# Shaping a minibinder interface against ThiS

The starting design is an 88-residue minibinder that sets a strand and a helix against ThiS, a bacterial sulfur carrier protein. Every structure here is a computed model, and every verdict on binding is a prediction drawn from it, not a measurement.

Target sequence: MNVRINGKEEALAEGLITIEKLVQDKGLIPERIVVEVNLEVISRENWSKVNLRDDDQIEIVSFVGGG

Starting design: MITEPEYGVTLLEVEEREEDGRRILILTIESNGRTYEVVADGVIYFLYLDGEELALIDASLYYDHIDDSQEVRVIVRVAAVVLRALAQ

Here is the predicted structure of the unmutated complex.
Amino acid sequence: MNVRINGKEEALAEGLITIEKLVQDKGLIPERIVVEVNLEVISRENWSKVNLRDDDQIEIVSFVGGG
Amino acid sequence: MITEPEYGVTLLEVEEREEDGRRILILTIESNGRTYEVVADGVIYFLYLDGEELALIDASLYYDHIDDSQEVRVIVRVAAVVLRALAQ
């Protein structure tokens, strides 16, 4: 499937069907990022519950130094 | 002028400064009736409200293939995401 991540179109590998798997695949630190799908911020507890769909708009923003 | 209210954020002003040969962008944005300042030093963004730092952002995930013409739009987009997250 094709999605847009941080303004760039990307083809996702088969089996990358949740936000949780996408974060894992990119090697990101879950505690330091915010994920937004289609203008909705998705909390970390829901990442495994949100399925990615074709043409989804995804923003992944990282924080410095944690808060 | 960039007015992309997609996340309820309006760009009011852009100021550019130079520090130690680096380009520093200072954006004034409005969201939900509040005025914020975003200071971008390369990929590190400082987000302020009334002089208080709300967030320190590493925007490197956006810098795969952008040029100078896209930089302001990236700053506004990132700020909008962070402001929406802080409103939770």
């Amino acid at each position: 499937m094709n999605v847009r991540i941080n303004g760039k179109e990307e083809a996702l590998a088969e089996g990358l069907i949740t936000i949780e798997k996408l974060v894992q695949d990119k090697g990101l630190i879950p505690e330091r990022i915010v994920v937004e799908v289609n203008l909705e911020v998705i909390s970390r507890e829901n990442w495994s519950k949100v399925n990615l769909r074709d043409d989804d708009q995804i923003e992944i923003v990282s924080f410095v130094g944690g808060g | 002028m960039i007015t992309e209210p997609e996340y309820g954020v309006t760009l009011l002003e852009v100021e550019e400064r130079e520090e130690d040969g680096r380009r520093i962008l200072i954006l004034t944005i409005e969201s939900n009736g509040r005025t914020y300042e975003v200071v971008a030093d390369g990929v590190i963004y400082f987000l302020y409200l009334d002089g208080e730092e709300l967030a320190l952002i590493d925007a490197s995930l956006y810098y795969d293939h952008i040029d100078d013409s896209q930089e302001v739009r990236v700053i506004v987009r990132v700020a909008a995401v962070v402001l929406r997250a802080l409103a939770q």

The binder's fifth strand pairs with the target through backbone hydrogen bonds, from Leu56 to ThiS Val64 and from Asp58 to ThiS Ser62. Target residues are always labelled as such; all others belong to the binder. Ala55, Ile57 and Val82 gather around ThiS Phe63. On the helix, Val78 and Val81 cover ThiS Val61, while Arg77 and Arg84 form salt bridges with ThiS Glu59 and Glu36, respectively.

In each round, a script makes changes to the best design so far, and the variant is compared with that design.

## The pairing strand and its surroundings

Round 1 introduces I2Y/Y7P/L61M, which ranks higher and is carried forward. Met61 lies against ThiS Leu28 and Ile60 as the leucine did, keeping a nonpolar side chain on a nonpolar patch. Pro7 only grazes ThiS Leu39, where the tyrosine rested, and position 2 has no stable contact before or after. Elsewhere, Gln88 gains a hydrogen bond to the backbone of ThiS Val41. No single change can take the credit.

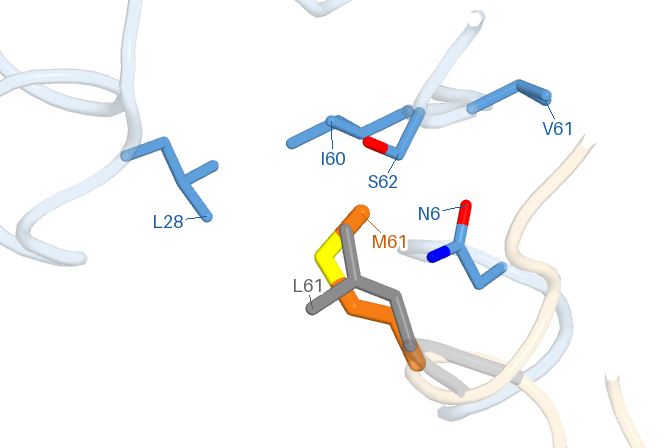
L61M is shown with the old side chain in gray, the new one in orange, and ThiS residues, including Leu28 and Ile60, in blue. Only one of the repeated predictions is pictured each time, with dashes for its possible hydrogen bonds; the text follows the consensus of the predictions, so the two can differ.

In round 2, L54T/I57N/D58T/R77E is predicted to impair binding severely. The variant finds no reliable placement on the target. Arg77 had paired with ThiS Glu59, so glutamate there plausibly turns attraction into repulsion, though the changes to the pairing strand may also contribute.

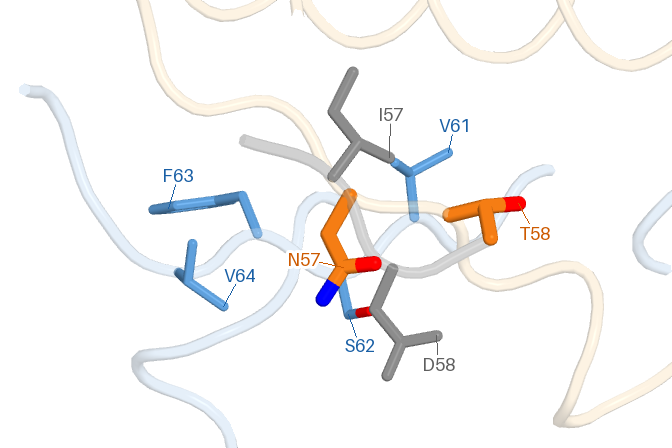
I57N and D58T appear beside ThiS Val61, Ser62, Phe63 and Val64.

Round 3 tries L49R/R77K, which comes out ahead in the prediction, and both changes are kept. Lys77 preserves the positive charge, the packing and the salt bridge with ThiS Glu59. Position 49 has no lasting contact with the target as either residue, so the contacts do not explain the gain.

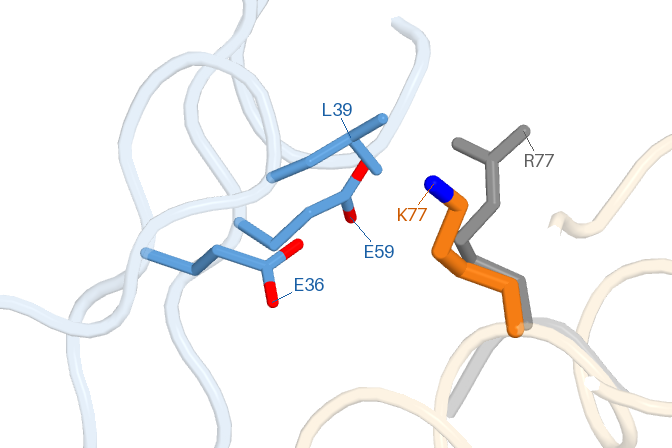
R77K is drawn with ThiS Glu36, Leu39 and Glu59.

## The hydrophobic center and its acidic rim

With E6V/A55L/M61W/V81Y, the round 4 variant is expected to be a much weaker binder. Its position on the target becomes uncertain. Ala55 had touched ThiS Phe63, Met61 had met ThiS Leu28 and Ile60, and Val81 had sat among ThiS Glu36, Glu59 and Val61. All three side chains grow, which suggests crowding.

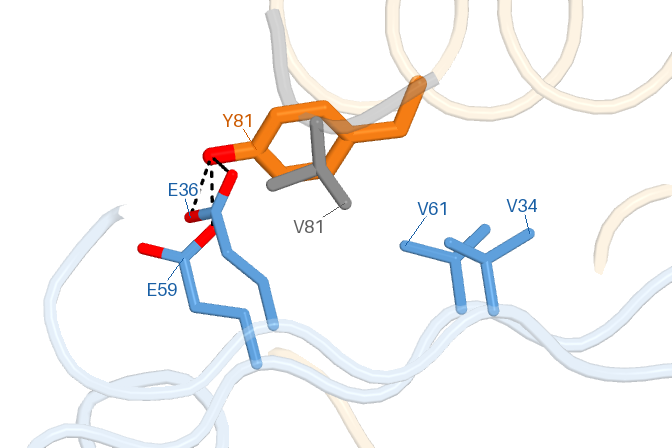
V81Y is shown among ThiS Val34, Glu36, Glu59 and Val61.

Round 5, I44T/V78I/R84E, ranks lower. Ile78 still covers ThiS Val61, while Thr44 gives up a faint contact with ThiS Val64. Glu84 hydrogen-bonds to the backbone of ThiS Val41, but it puts a negative charge near ThiS Glu36, where arginine had made a salt bridge. That reversal is a likely cost.

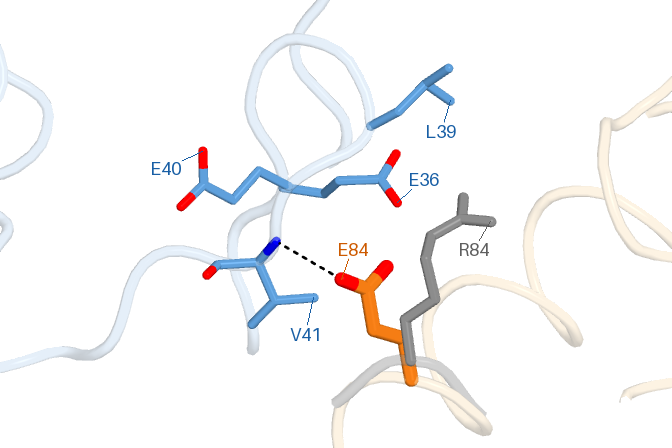
R84E appears with ThiS Glu36, Leu39, Glu40 and Val41.

The round 6 changes, E6K/A55W/V82I, are predicted to be highly damaging. No dependable bound arrangement emerges. Ala55 and Val82 both bordered ThiS Phe63, and enlarging them together may leave too little room for its ring.

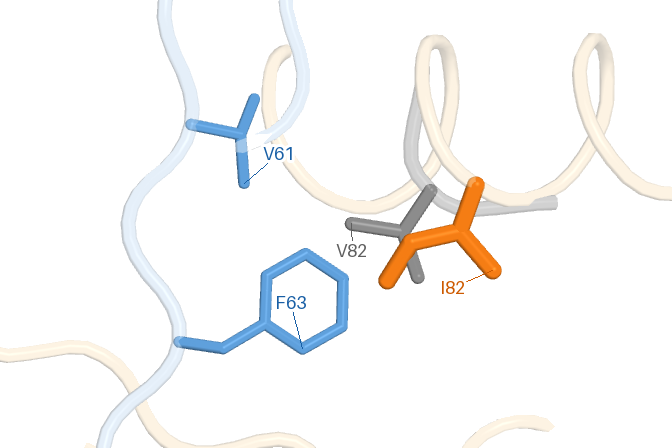
V82I is drawn beside ThiS Val61 and Phe63.

Round 7 makes L56I/I57V and comes out behind in the prediction. Ile56 retains the backbone hydrogen bond and packing with ThiS Val64, and Val57 touches ThiS Val61 as well as ThiS Phe63. The contacts offer no clear reason why these conservative changes fare worse.

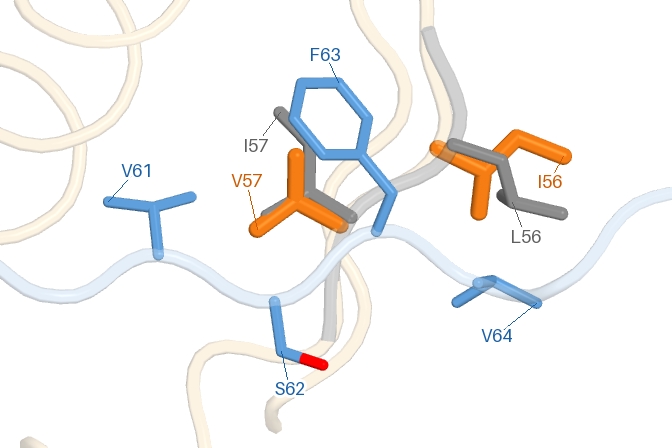
L56I and I57V are shown along ThiS Val61 through Val64.

In round 8, L56W/V82F/A85M/Q88F ranks lower. Trp56 adds a hydrogen bond to the backbone of ThiS Gly65, and Phe82 stays against ThiS Phe63. However, Met85 loses the alanine's contact with ThiS Val41, and Phe88 cannot supply the glutamine's hydrogen bond there. Ile57 and Val78 also part from ThiS Phe63 and Val61, respectively, so the added bulk may loosen the central packing.

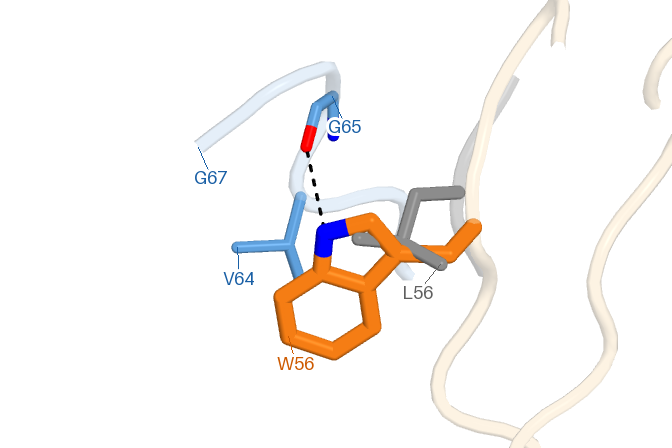
L56W appears with ThiS Val64, Gly65 and Gly67.

## The helix face

Round 9 brings P7I/A85M/Q88N, which is predicted to impair binding. Met85 keeps ThiS Val34 but trades ThiS Val41 for ThiS Phe63. The shorter Asn88 loses the hydrogen bond to ThiS Val41, and Ile7 makes no stable contact. A new salt bridge from Asp64 to ThiS Lys8 apparently fails to offset the looser helix end.

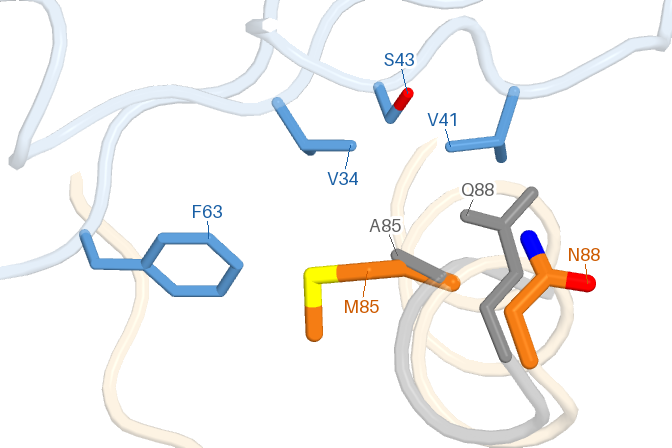
A85M and Q88N are drawn with ThiS Val34, Val41, Ser43 and Phe63.

P7L/V78A, in round 10, falls far behind in the prediction. Leu7 brushes ThiS Leu39 just as proline did, whereas Ala78 scarcely reaches ThiS Val61, which valine had covered. Lost hydrophobic packing is therefore the likelier cause. Other contacts rearrange too: Ala85 and Leu86 meet ThiS Phe63 as Ala55 leaves it, and Tyr62 loses its hydrogen bond to ThiS Asn6.

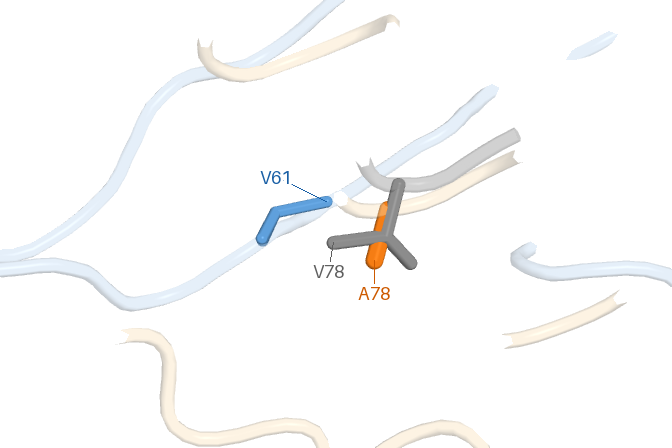
V78A is shown next to ThiS Val61.

Round 11 tests V78S/V81Y and ranks far lower. The model cannot place the binder with confidence. Both valines had rested on ThiS Val61, and a small polar serine together with a bulky tyrosine probably matches that nonpolar surface poorly.

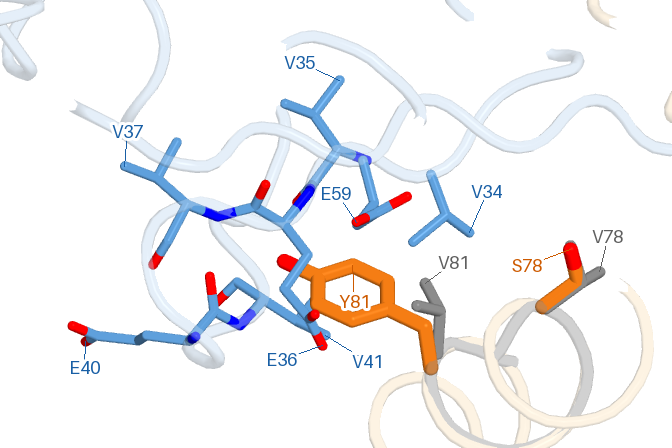
V81Y and V78S are shown near ThiS Val34, Glu36, Val41 and Glu59, with the variant laid onto the earlier design's pose.

The round 12 variant, L56F/V78M/R84Q/Q88K, is expected to be a far weaker binder. Neutral Gln84 gives up the salt bridge with ThiS Glu36 and bonds to the backbone of ThiS Val41, while Lys88 loses the hydrogen bond there. Met78 still meets ThiS Val61, but Phe56 keeps only its backbone bond to ThiS Val64. Ala55 and Ile57 both leave ThiS Phe63, so the cost may be spread across helix and strand.

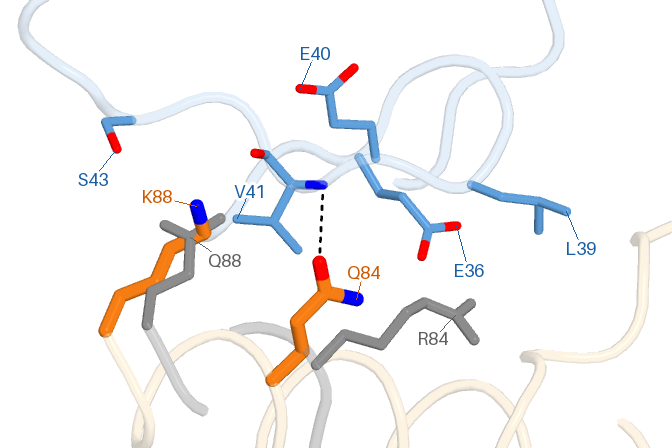
R84Q and Q88K appear with ThiS Glu36, Val41 and Ser43.

In round 13, I57M/Y62P/K77A/V81T is predicted to be very damaging. The binder shifts on the target, although Met57 stays on ThiS Phe63. Pro62 lacks the tyrosine's hydrogen bonds to ThiS Asn6 and Glu59, Ala77 cannot form a salt bridge, and Thr81 moves to ThiS Val34. Positions 62, 77 and 81 all lose touch with ThiS Glu59, suggesting that this glutamate helps anchor the binder.

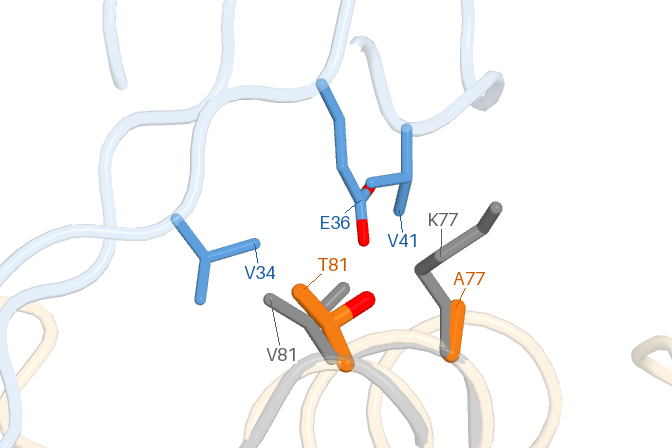
V81T and K77A are shown with ThiS Val34, Glu36 and Val41, with the old binder laid onto the new pose.

## The strand along the target's tail and the adjoining loop

Round 14 combines L56F/I57L/K77A and ranks much lower. Phe56 and Leu57 preserve the contacts with ThiS Val64 and Phe63, and Tyr2 gains contacts with ThiS Asn6 and Gly7. The evident loss is the salt bridge from Lys77 to ThiS Glu59, which points to the value of that charge without isolating it.

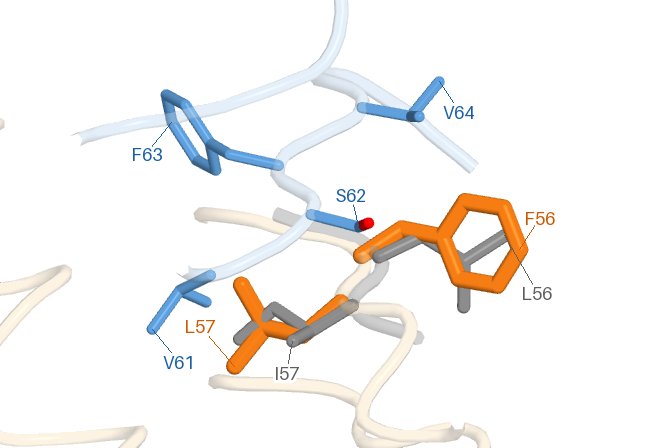
L56F and I57L are drawn beside ThiS Val61 through Val64.

In round 15, P5K/I44V/L56A/E71K is predicted to improve binding and becomes the best design so far. Ala56 keeps both the backbone bond and the packing with ThiS Val64, so a large side chain seems unnecessary. Val44 now sits against that same target valine, which isoleucine only grazed. Neither new lysine holds a contact.

Met1 and Tyr2 gain hydrogen bonds to the backbone of ThiS Gly7, while Tyr62 loses its packing against ThiS Glu59. The same shifts occur in rounds 5 and 8, so they alone cannot explain the gain.

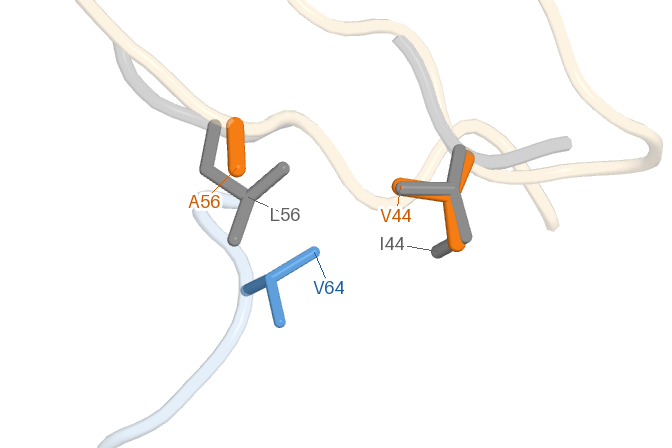
L56A and I44V are shown with ThiS Val64.

Round 16 applies D58S/M61D/A85T and comes out far behind in the prediction. The binder sits differently, with Thr85 against ThiS Glu31 and Phe63 instead of ThiS Val34 and Val41. Ser58 retains the backbone bond to ThiS Ser62, but Asp61 loses the methionine's contact with ThiS Ile60, plausibly because a charged group suits that nonpolar spot poorly.

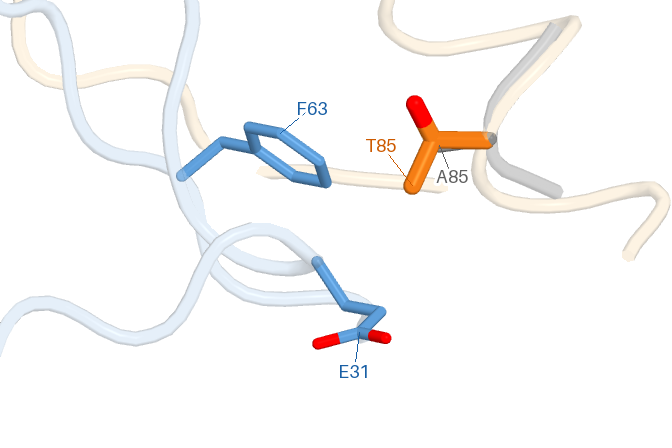
A85T appears with ThiS Glu31 and Phe63, with the old binder laid onto the new pose.

I57Y/H65D/R84W/A85T, in round 17, is predicted to impair binding greatly. Without a trustworthy placement, only the former contacts offer clues. Tyr57 may crowd ThiS Val61 and Phe63, and Trp84 removes the charge that paired with ThiS Glu36. Asp65 replaces a histidine bonded to the backbone of ThiS Asn6, while Thr85 adds bulk where alanine met ThiS Val34 and Val41.

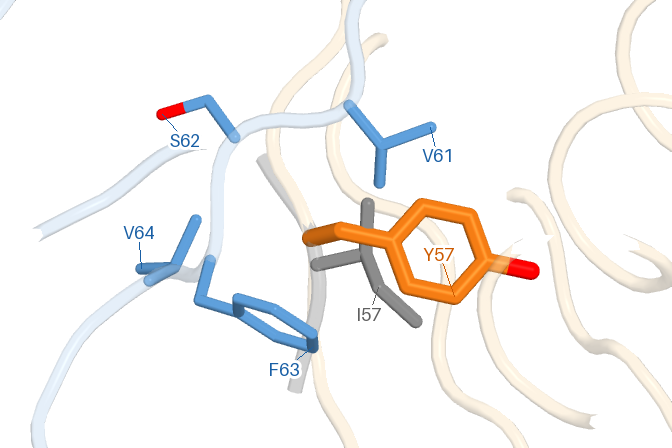
I57Y is drawn with ThiS Val61, Ser62, Phe63 and Val64.

## The whole interface

The best design overall comes from round 15 and carries I2Y/P5K/Y7P/I44V/L49R/L56A/L61M/E71K/R77K. It ranks far higher than the starting design, and its interface is modeled with confidence.

Final design: MYTEKEPGVTLLEVEEREEDGRRILILTIESNGRTYEVVADGVVYFLYRDGEELAAIDASMYYDHIDDSQKVRVIVKVAAVVLRALAQ

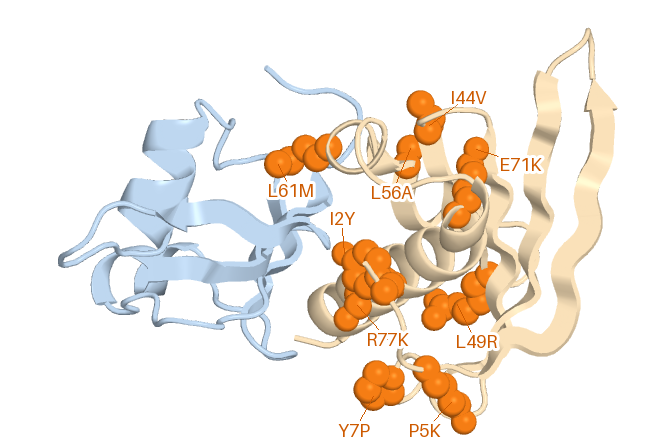
The final complex shows ThiS in pale blue and the binder in pale orange, with side chains that differ from the start as orange spheres.

The predictions favor a binder that pairs its backbone with ThiS Ser62 and Val64 through positions 58 and 56, and surrounds ThiS Val61 and Phe63 with compact nonpolar side chains: Ala55, Ile57, Val78, Val81 and Val82. Alanine suffices at 56, alongside Val44. In the adjoining loop, the favored design has a hydrophobic residue at 61 for ThiS Ile60, and Tyr62 and His65 for hydrogen bonds to ThiS Glu59 and Asn6, respectively.

Along the helix, the predictions favor positive charges at 77 and 84, facing ThiS Glu59 and Glu36, although Lys77 shows only packing in the final model. They also favor a small Ala85 and a hydrogen-bonding Gln88 at ThiS Val41.

They disfavor bulky additions at 55, 56, 81, 82 and 85, replacement of Ile57 or Val78, an acid at 61, and neutral or acidic residues at 77 and 84. Because every round changes several residues, these preferences are inferred from patterns across variants, and none is established for one position alone.